# Reading side-chain changes in a nanobody against an aldehyde dehydrogenase

The surface covered by this nanobody was a patch of β-strands bearing aromatic and aliphatic side chains and an arginine, bordered by loops rich in aspartate and lysine. It belongs to an aldehyde dehydrogenase from Beijerinckiaceae, of which the sequence here may be a single domain.

Target: MAEKRVVDEGNQDDMGRILGYYVYADTEIWFEDDKVSRKDGPAVITPDGVERYYVNGKEITVEVRDFFAEHRWNPKKALSTPEKVAAFQEKFCK

Starting nanobody: QVQLVESGGGLVQVGGSLRLSCVVSGSDFEYYTIGWYRQAPGKRREMVADIPTKVYIYYAGSVKGRFTISRDNAKKTSYLQMNNVKPEDTGVYYCRLGVSNKYWGQGTQVTVSS

A model of the two together, with the target as the first chain:
Amino acid sequence: MAEKRVVDEGNQDDMGRILGYYVYADTEIWFEDDKVSRKDGPAVITPDGVERYYVNGKEITVEVRDFFAEHRWNPKKALSTPEKVAAFQEKFCK
Amino acid sequence: QVQLVESGGGLVQVGGSLRLSCVVSGSDFEYYTIGWYRQAPGKRREMVADIPTKVYIYYAGSVKGRFTISRDNAKKTSYLQMNNVKPEDTGVYYCRLGVSNKYWGQGTQVTVSS
């Protein structure tokens, strides 16, 4: 399971008890098992609102957006319910 | 077993350039985040540059515009190009695989002299 990490602009090693993601110049990036990864949402969110999807270090943004379109899911709400998250995980996280 | 080996450190004059390499073995390197850190005597280890994805690359403010991090996934190697070096860049430079602080190299010394 990906863990969220909040990082200030100071020494990042001082934040060692916060795991899962970093904020780099307001870009949020999720990590699992030392790789960019998130299984219940976008793994990268930039301050301009761009969302990218990664699982186990591999970017799958195009594939995920195609999956959302096939299901007629609104990308802004696509992974808003446990049922939709389970479908996403079945498709991409095996 | 994951191993990281830094190389390329040494003595460099103020304003000069140096290229560090980090060779990683024992992992599927291309799927891991990689970064460079440094530690000056009496100071904490600090982030210098990090490349969590191919698209997003981050630098400490003190090195922005002077240092460039890169990676070559085929060679399982990360590079830190250090240009226009300053005395405050002196320290031991470490590469880190991932973000858990679990996988570090042994470090390479960089000494900036006037």

All structures and binding changes were predicted by computation, and none was checked by measurement. Numbering runs sequentially along each chain and follows no antibody scheme. Each step made one substitution in the best design so far.

## 1. Tyr56Glu

Tyr56 in the binder's CDR2 lay against target Val44, Thr46 and Arg52, and hydrogen-bonded to the arginine. With Tyr56Glu installed, the nanobody was predicted to be a far inferior binder, and the change was dropped.

No reliable binding mode emerged. Glutamate can pair with arginine, but in this design its charge apparently could not make up for the lost ring.

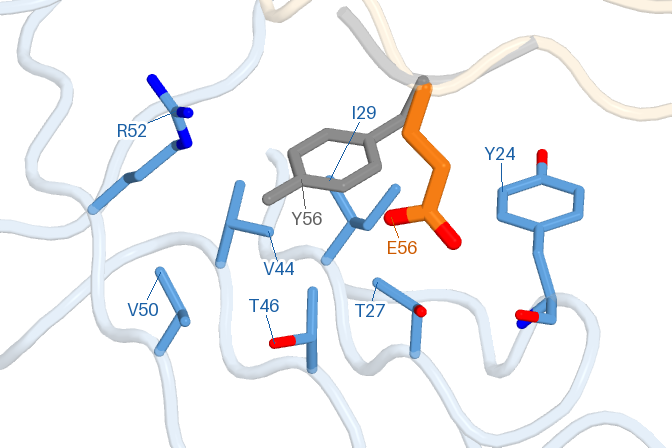
Tyr56Glu laid onto the earlier pose, with the old side chain gray, the new one orange, and target residues including Val44, Thr46 and Arg52 blue. These views use one predicted model apiece and draw its polar contacts as dashes; the discussion ignores those that don't recur across predictions.

## 2. Asn101Asp

Binder Asn101, in CDR3, only grazed target Asp13. The Asn101Asp variant was computed to bind about as strongly as the best design so far, and was not adopted.

The binder shifted, and the aspartate made no lasting contact with the target. A polar group of similar size probably mattered little at this edge.

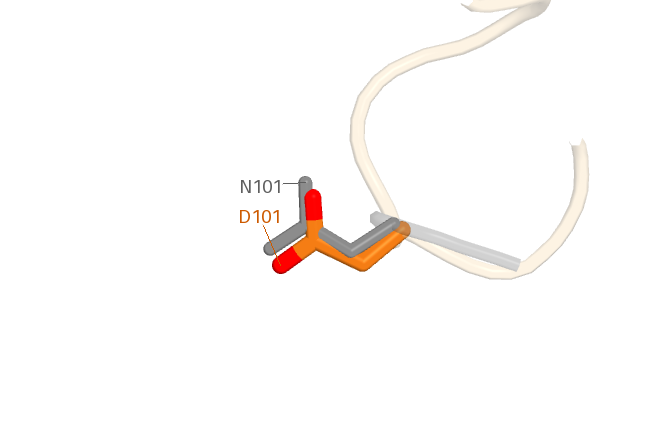
Asn101Asp, with the old binder laid onto the new pose and no target residue near enough to draw.

## 3. Asn101Phe

The same asparagine, at the fringe of target Asp13, became phenylalanine. The variant showed greatly reduced predicted binding and was set aside.

The complex could not be modelled with confidence. A large hydrophobic ring may be ill suited to this position, though the faint original contact does not explain so large a loss.

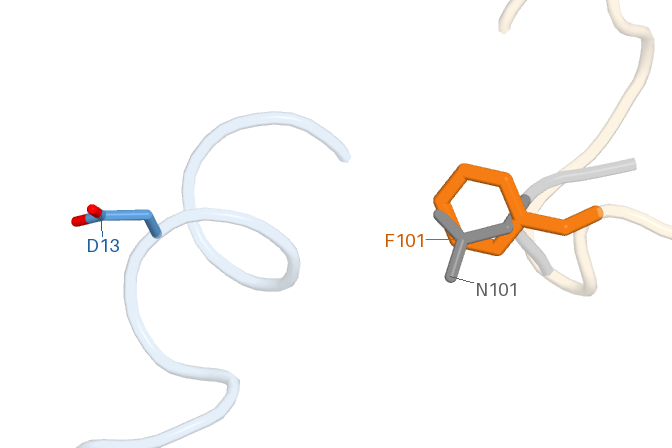
Asn101Phe beside target Asp13.

## 4. Tyr31Phe

In CDR1, binder Tyr31 rested on target loop residues Lys35, Gly57 and Lys58. Tyr31Phe appeared highly detrimental to modelled binding, so tyrosine stayed.

The variant had no dependable placement. Since only the hydroxyl was removed, a polar group seemed to matter beside these lysines.

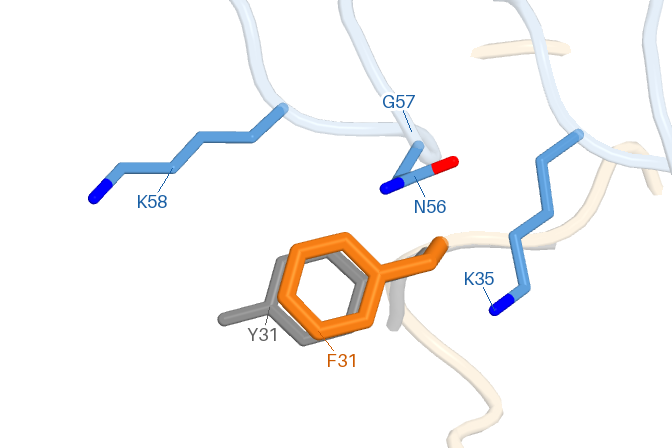
Tyr31Phe laid onto the earlier pose, with target Lys35, Asn56, Gly57 and Lys58.

## 5. Tyr58Gln

Binder Tyr58, in CDR2, contacted target Tyr24, Thr27 and Ile29, with a hydrogen bond to Thr27. With Tyr58Gln in place, the nanobody was expected to be a much poorer binder, and it was discarded.

No convincing complex resulted. Glutamine can hydrogen-bond too, so the likelier loss was the broad ring covering the strands.

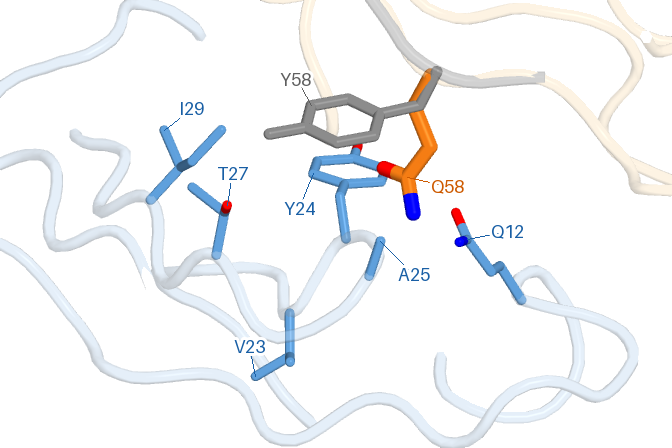
Tyr58Gln laid onto the earlier pose, near target Tyr24, Thr27 and Ile29.

## 6. Tyr56Gln

Glutamine replaced the binder tyrosine that covered target Val44, Thr46 and Arg52. The variant was predicted to bind far less strongly than the best design so far, still the starting sequence.

Its position on the target was uncertain. A neutral amide had fared like the acid, suggesting that the starting interface relied on this ring.

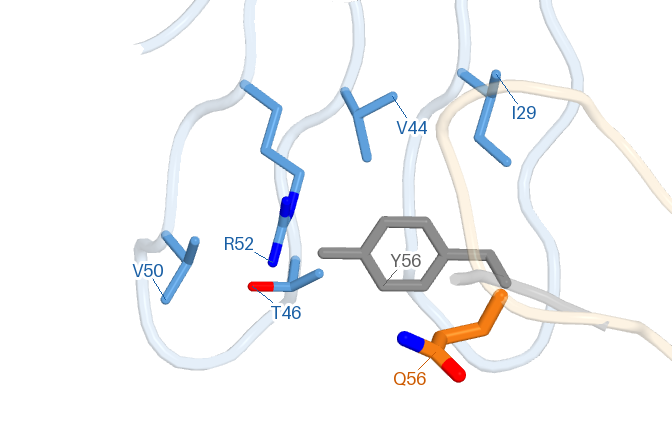
Tyr56Gln laid onto the earlier pose, near target Val44, Thr46 and Arg52.

## 7. Thr33Pro

Binder Thr33, in CDR1, sat against target Phe31. The Thr33Pro variant showed improved predicted binding and was carried forward.

Proline kept the Phe31 contact, while the binder shifted and its Tyr31 lost contact with target Lys35. The contacts alone do not explain the gain. Proline's nonpolar ring may suit the aromatic neighbor, or its restricted backbone may steady CDR1.

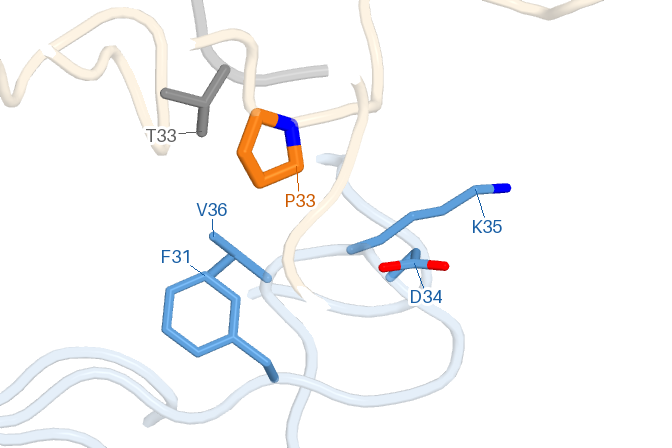
Thr33Pro with target Phe31, Asp34, Lys35 and Val36.

## 8. Pro52Phe

At this stage binder Pro52, in CDR2, touched only target Phe31. Pro52Phe appeared beneficial to computed binding and was kept alongside Thr33Pro.

Phenylalanine reached target Tyr24, Ile29 and Phe31. Elsewhere, binder Tyr31 regained target Lys35, and binder Tyr56 picked up target Thr46. The larger ring probably covered this hydrophobic patch more fully and helped seat its neighbors.

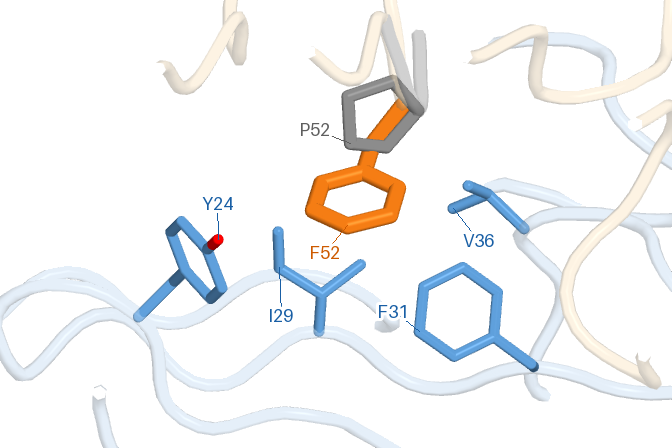
Pro52Phe, with the old binder laid onto the new pose, among target Tyr24, Ile29, Phe31 and Val36.

## 9. Tyr31Gly

Tyr31Gly removed the binder side chain that lay along target Lys35, Gly57 and Lys58. With it installed, the nanobody was modelled as a far weaker binder, and tyrosine was retained.

Glycine merely brushed target Lys35, Val36 and Gly57. The binder moved, and its Tyr56 lost target Thr46. Lost packing and a more flexible backbone could both have contributed.

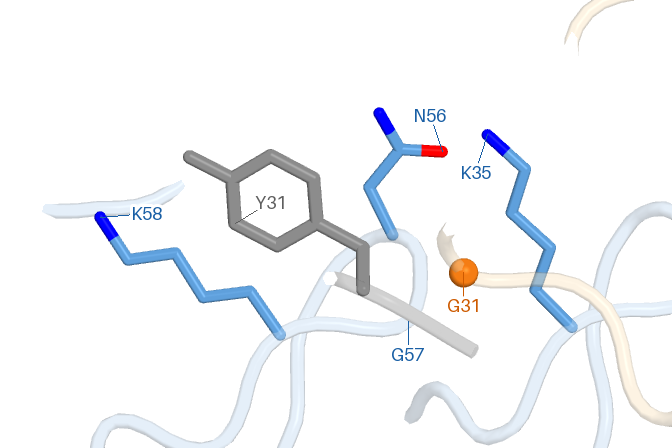
Tyr31Gly with target Lys35, Asn56, Gly57 and Lys58.

## 10. Tyr31Asn

Asparagine then took the place of that tyrosine beside target Lys35, Gly57 and Lys58. The variant was predicted to bind about as strongly as the best design so far, which stayed unchanged.

In a shifted pose, asparagine still contacted both lysines. The ring thus seemed dispensable when a polar side chain replaced it.

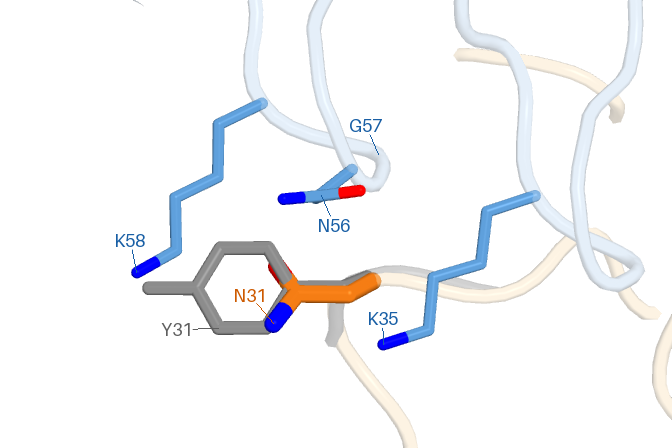
Tyr31Asn with target Lys35, Asn56, Gly57 and Lys58.

## 11. Asn101Leu

By now binder Asn101 had no persistent target contact. The Asn101Leu variant showed reduced computed binding and was dropped.

The binder shifted, but leucine found no stable partner either, so direct contacts offer no explanation. Together with the phenylalanine result, this suggested an indirect cost of hydrophobic residues here, perhaps through the shape of CDR3.

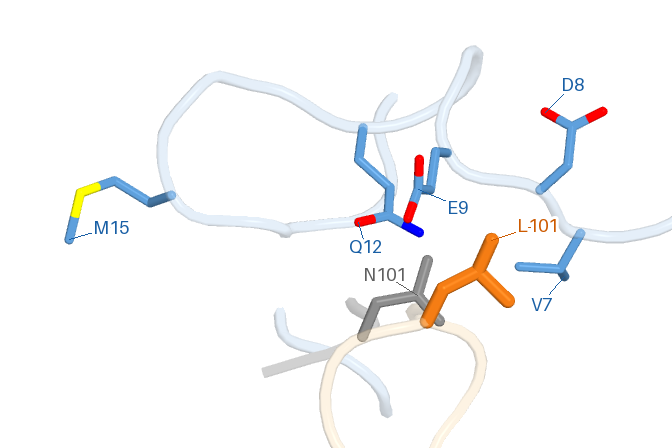
Asn101Leu with target Val7, Asp8, Glu9, Gln12 and Met15.

## 12. Tyr31Leu

Binder Tyr31, still against target Lys35, Gly57 and Lys58, was changed to leucine. Tyr31Leu appeared detrimental to predicted binding and was not kept.

Leucine touched both lysines, and binder Tyr58 gained a contact with target Asn11. Asparagine had reached the same lysines without penalty, which pointed to polarity as the difference.

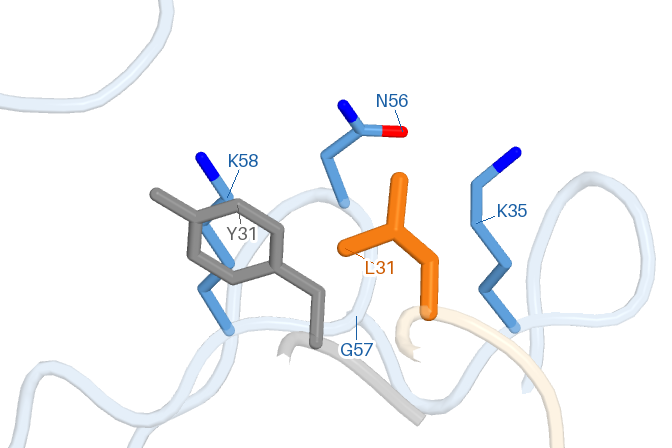
Tyr31Leu with target Lys35, Asn56, Gly57 and Lys58.

## 13. Phe52Glu

Binder Phe52 covered target Tyr24, Ile29 and Phe31. With Phe52Glu installed, the nanobody was predicted to be a far inferior binder, so phenylalanine remained.

No trustworthy arrangement was found. Burying a carboxylate among those side chains would probably strip it of water with no opposite charge to compensate.

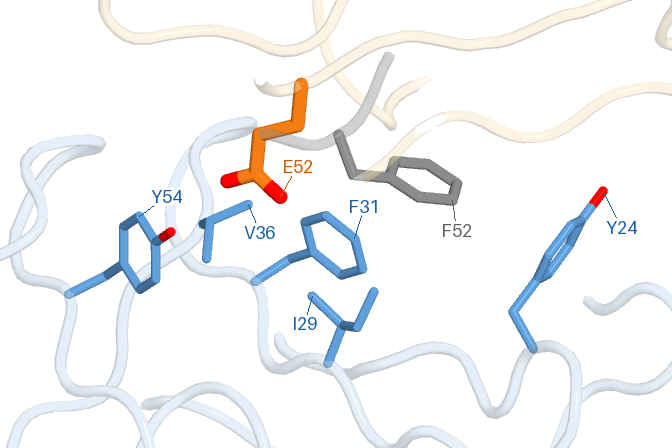
Phe52Glu laid onto the earlier pose, near target Tyr24, Ile29 and Phe31.

## 14. Tyr32Gln

Binder Tyr32, in CDR1, leaned on target Asp34 and Lys35. The Tyr32Gln variant was computed to bind much less strongly than the best design so far and was discarded.

It could not be placed reliably. The flat ring may have braced this target loop in a way that flexible glutamine could not.

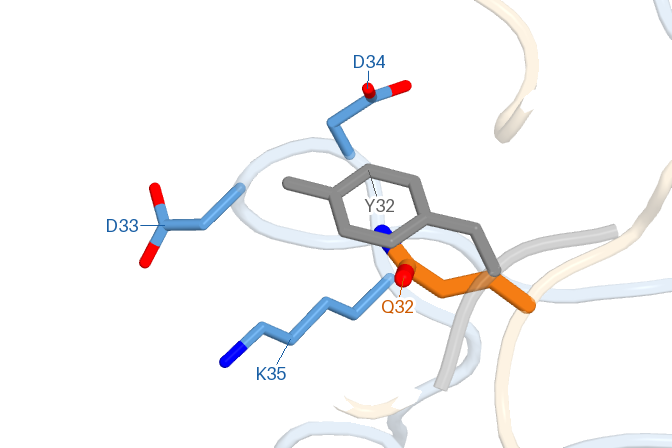
Tyr32Gln with target Asp33, Asp34 and Lys35.

## 15. Tyr31Ser

Serine replaced binder Tyr31 at its site against target Lys35, Gly57 and Lys58. The variant showed essentially unchanged predicted binding and was not taken forward.

The pose shifted, and serine contacted only Lys35. A small hydroxyl-bearing residue sufficed where leucine had not, again suggesting that polarity counted for more than bulk.

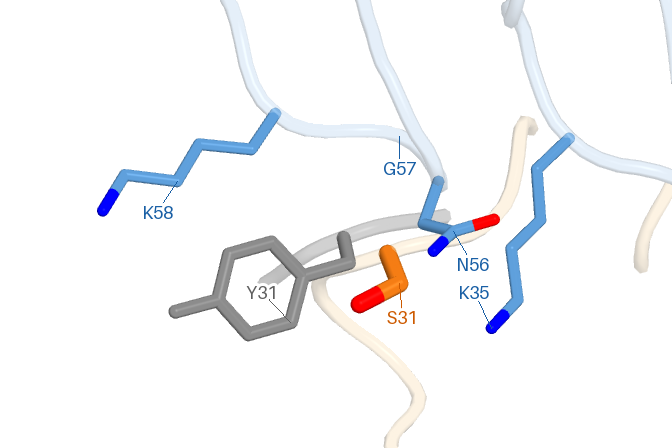
Tyr31Ser with target Lys35, Asn56, Gly57 and Lys58.

## 16. Tyr56Glu

Binder Tyr56 lay over target Val44, Thr46 and Arg52, hydrogen-bonding to the last. Tyr56Glu appeared beneficial to modelled binding, and the variant became the best design so far.

The binder shifted, and glutamate formed a salt bridge with target Arg52 while touching Ile29. Binder Val55 also settled against that arginine.

The same substitution had fared very badly in step 1, before Thr33Pro and Pro52Phe were present. Better anchoring near target Phe31 may have freed position 56 to trade packing for charge pairing, although the steps did not separate which earlier change allowed it.

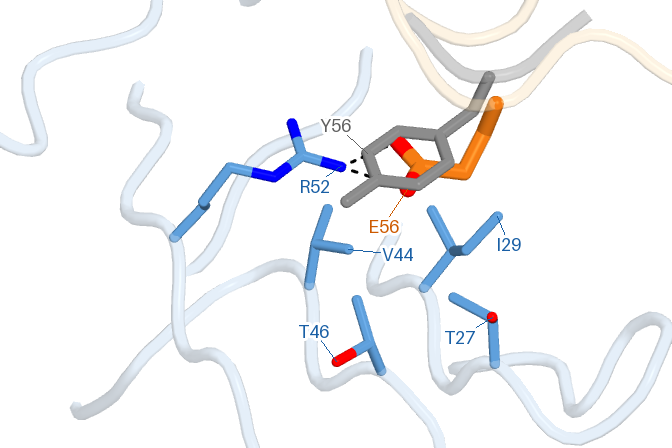
Tyr56Glu with target Thr27, Ile29, Val44, Thr46 and Arg52.

## 17. Gly98Lys

Binder Gly98, in CDR3, made only glancing contact with target Asp34. With Gly98Lys in place, the nanobody was expected to be a far poorer binder, and glycine stayed.

No well-defined complex emerged, despite the nearby opposite charge. Lysine may have lacked room, or disturbed the backbone hydrogen bonds from binder Val99 and Ser100 to Asp34.

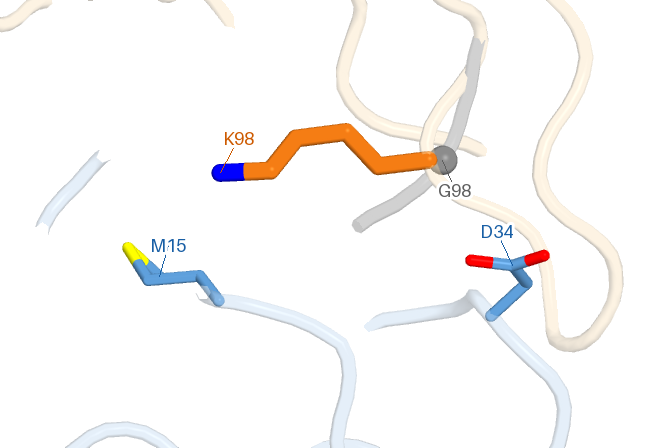
Gly98Lys laid onto the earlier pose, with target Met15 and Asp34.

## 18. Tyr32Ala

Alanine replaced the binder ring resting on target Asp34 and Lys35. The variant was predicted to bind less strongly than the best design so far and was not adopted.

Alanine scarcely reached either residue. The binder moved, and its Asp28 formed a salt bridge with target Lys35, which may have made the loss of the ring milder than it was with glutamine.

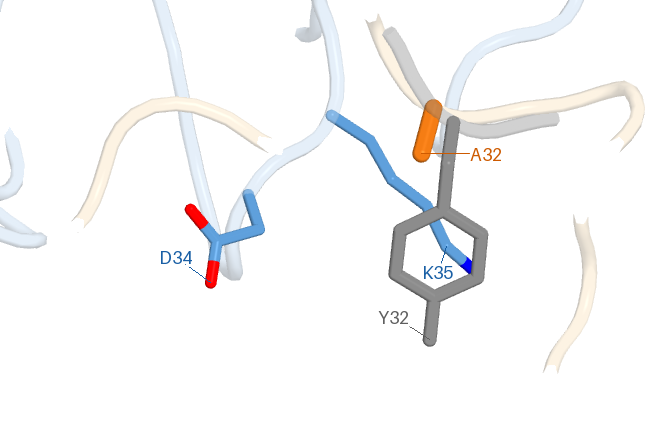
Tyr32Ala with target Asp34 and Lys35.

## The resulting design and what this target wants

The best design overall came from step 16 and carried Thr33Pro, Pro52Phe and Tyr56Glu. It was predicted to bind far better than the start, with a confidently modelled interface.

Final nanobody: QVQLVESGGGLVQVGGSLRLSCVVSGSDFEYYPIGWYRQAPGKRREMVADIFTKVEIYYAGSVKGRFTISRDNAKKTSYLQMNNVKPEDTGVYYCRLGVSNKYWGQGTQVTVSS

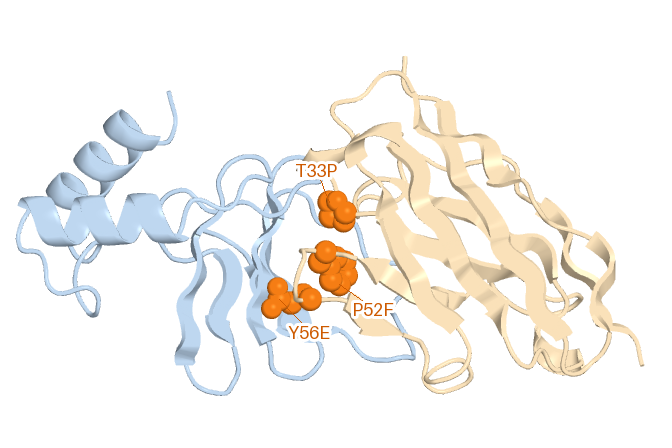
The whole final complex, with the target pale blue, the binder pale orange, and the side chains changed by Thr33Pro, Pro52Phe and Tyr56Glu as orange spheres.

The predictions favored hydrophobic cover over the strands: binder Phe52 on target Ile29, Phe31 and loop residue Met15, and the ring of binder Tyr58 on target Tyr24. They also favored proline at binder position 33, though it was not among the final contacts. With Pro33 and Phe52 present, position 56 did better as a glutamate paired with target Arg52, whereas without them tyrosine was much preferred.

At the target's loops, they favored tyrosine at binder position 32 against Asp34 and Lys35, and a polar side chain at position 31, whether tyrosine, asparagine or serine. Binder Val99 and Ser100 hydrogen-bonded to target Asp34, binder Thr53 met target Val36 and Tyr54, and binder framework Arg44 paired with target Asp13, but these positions were never varied.

In the binder, the predictions argued against an acid at 52, loss of the ring at 32 or 58, glycine or a nonpolar side chain at 31, lysine in place of Gly98, and hydrophobic residues at 101.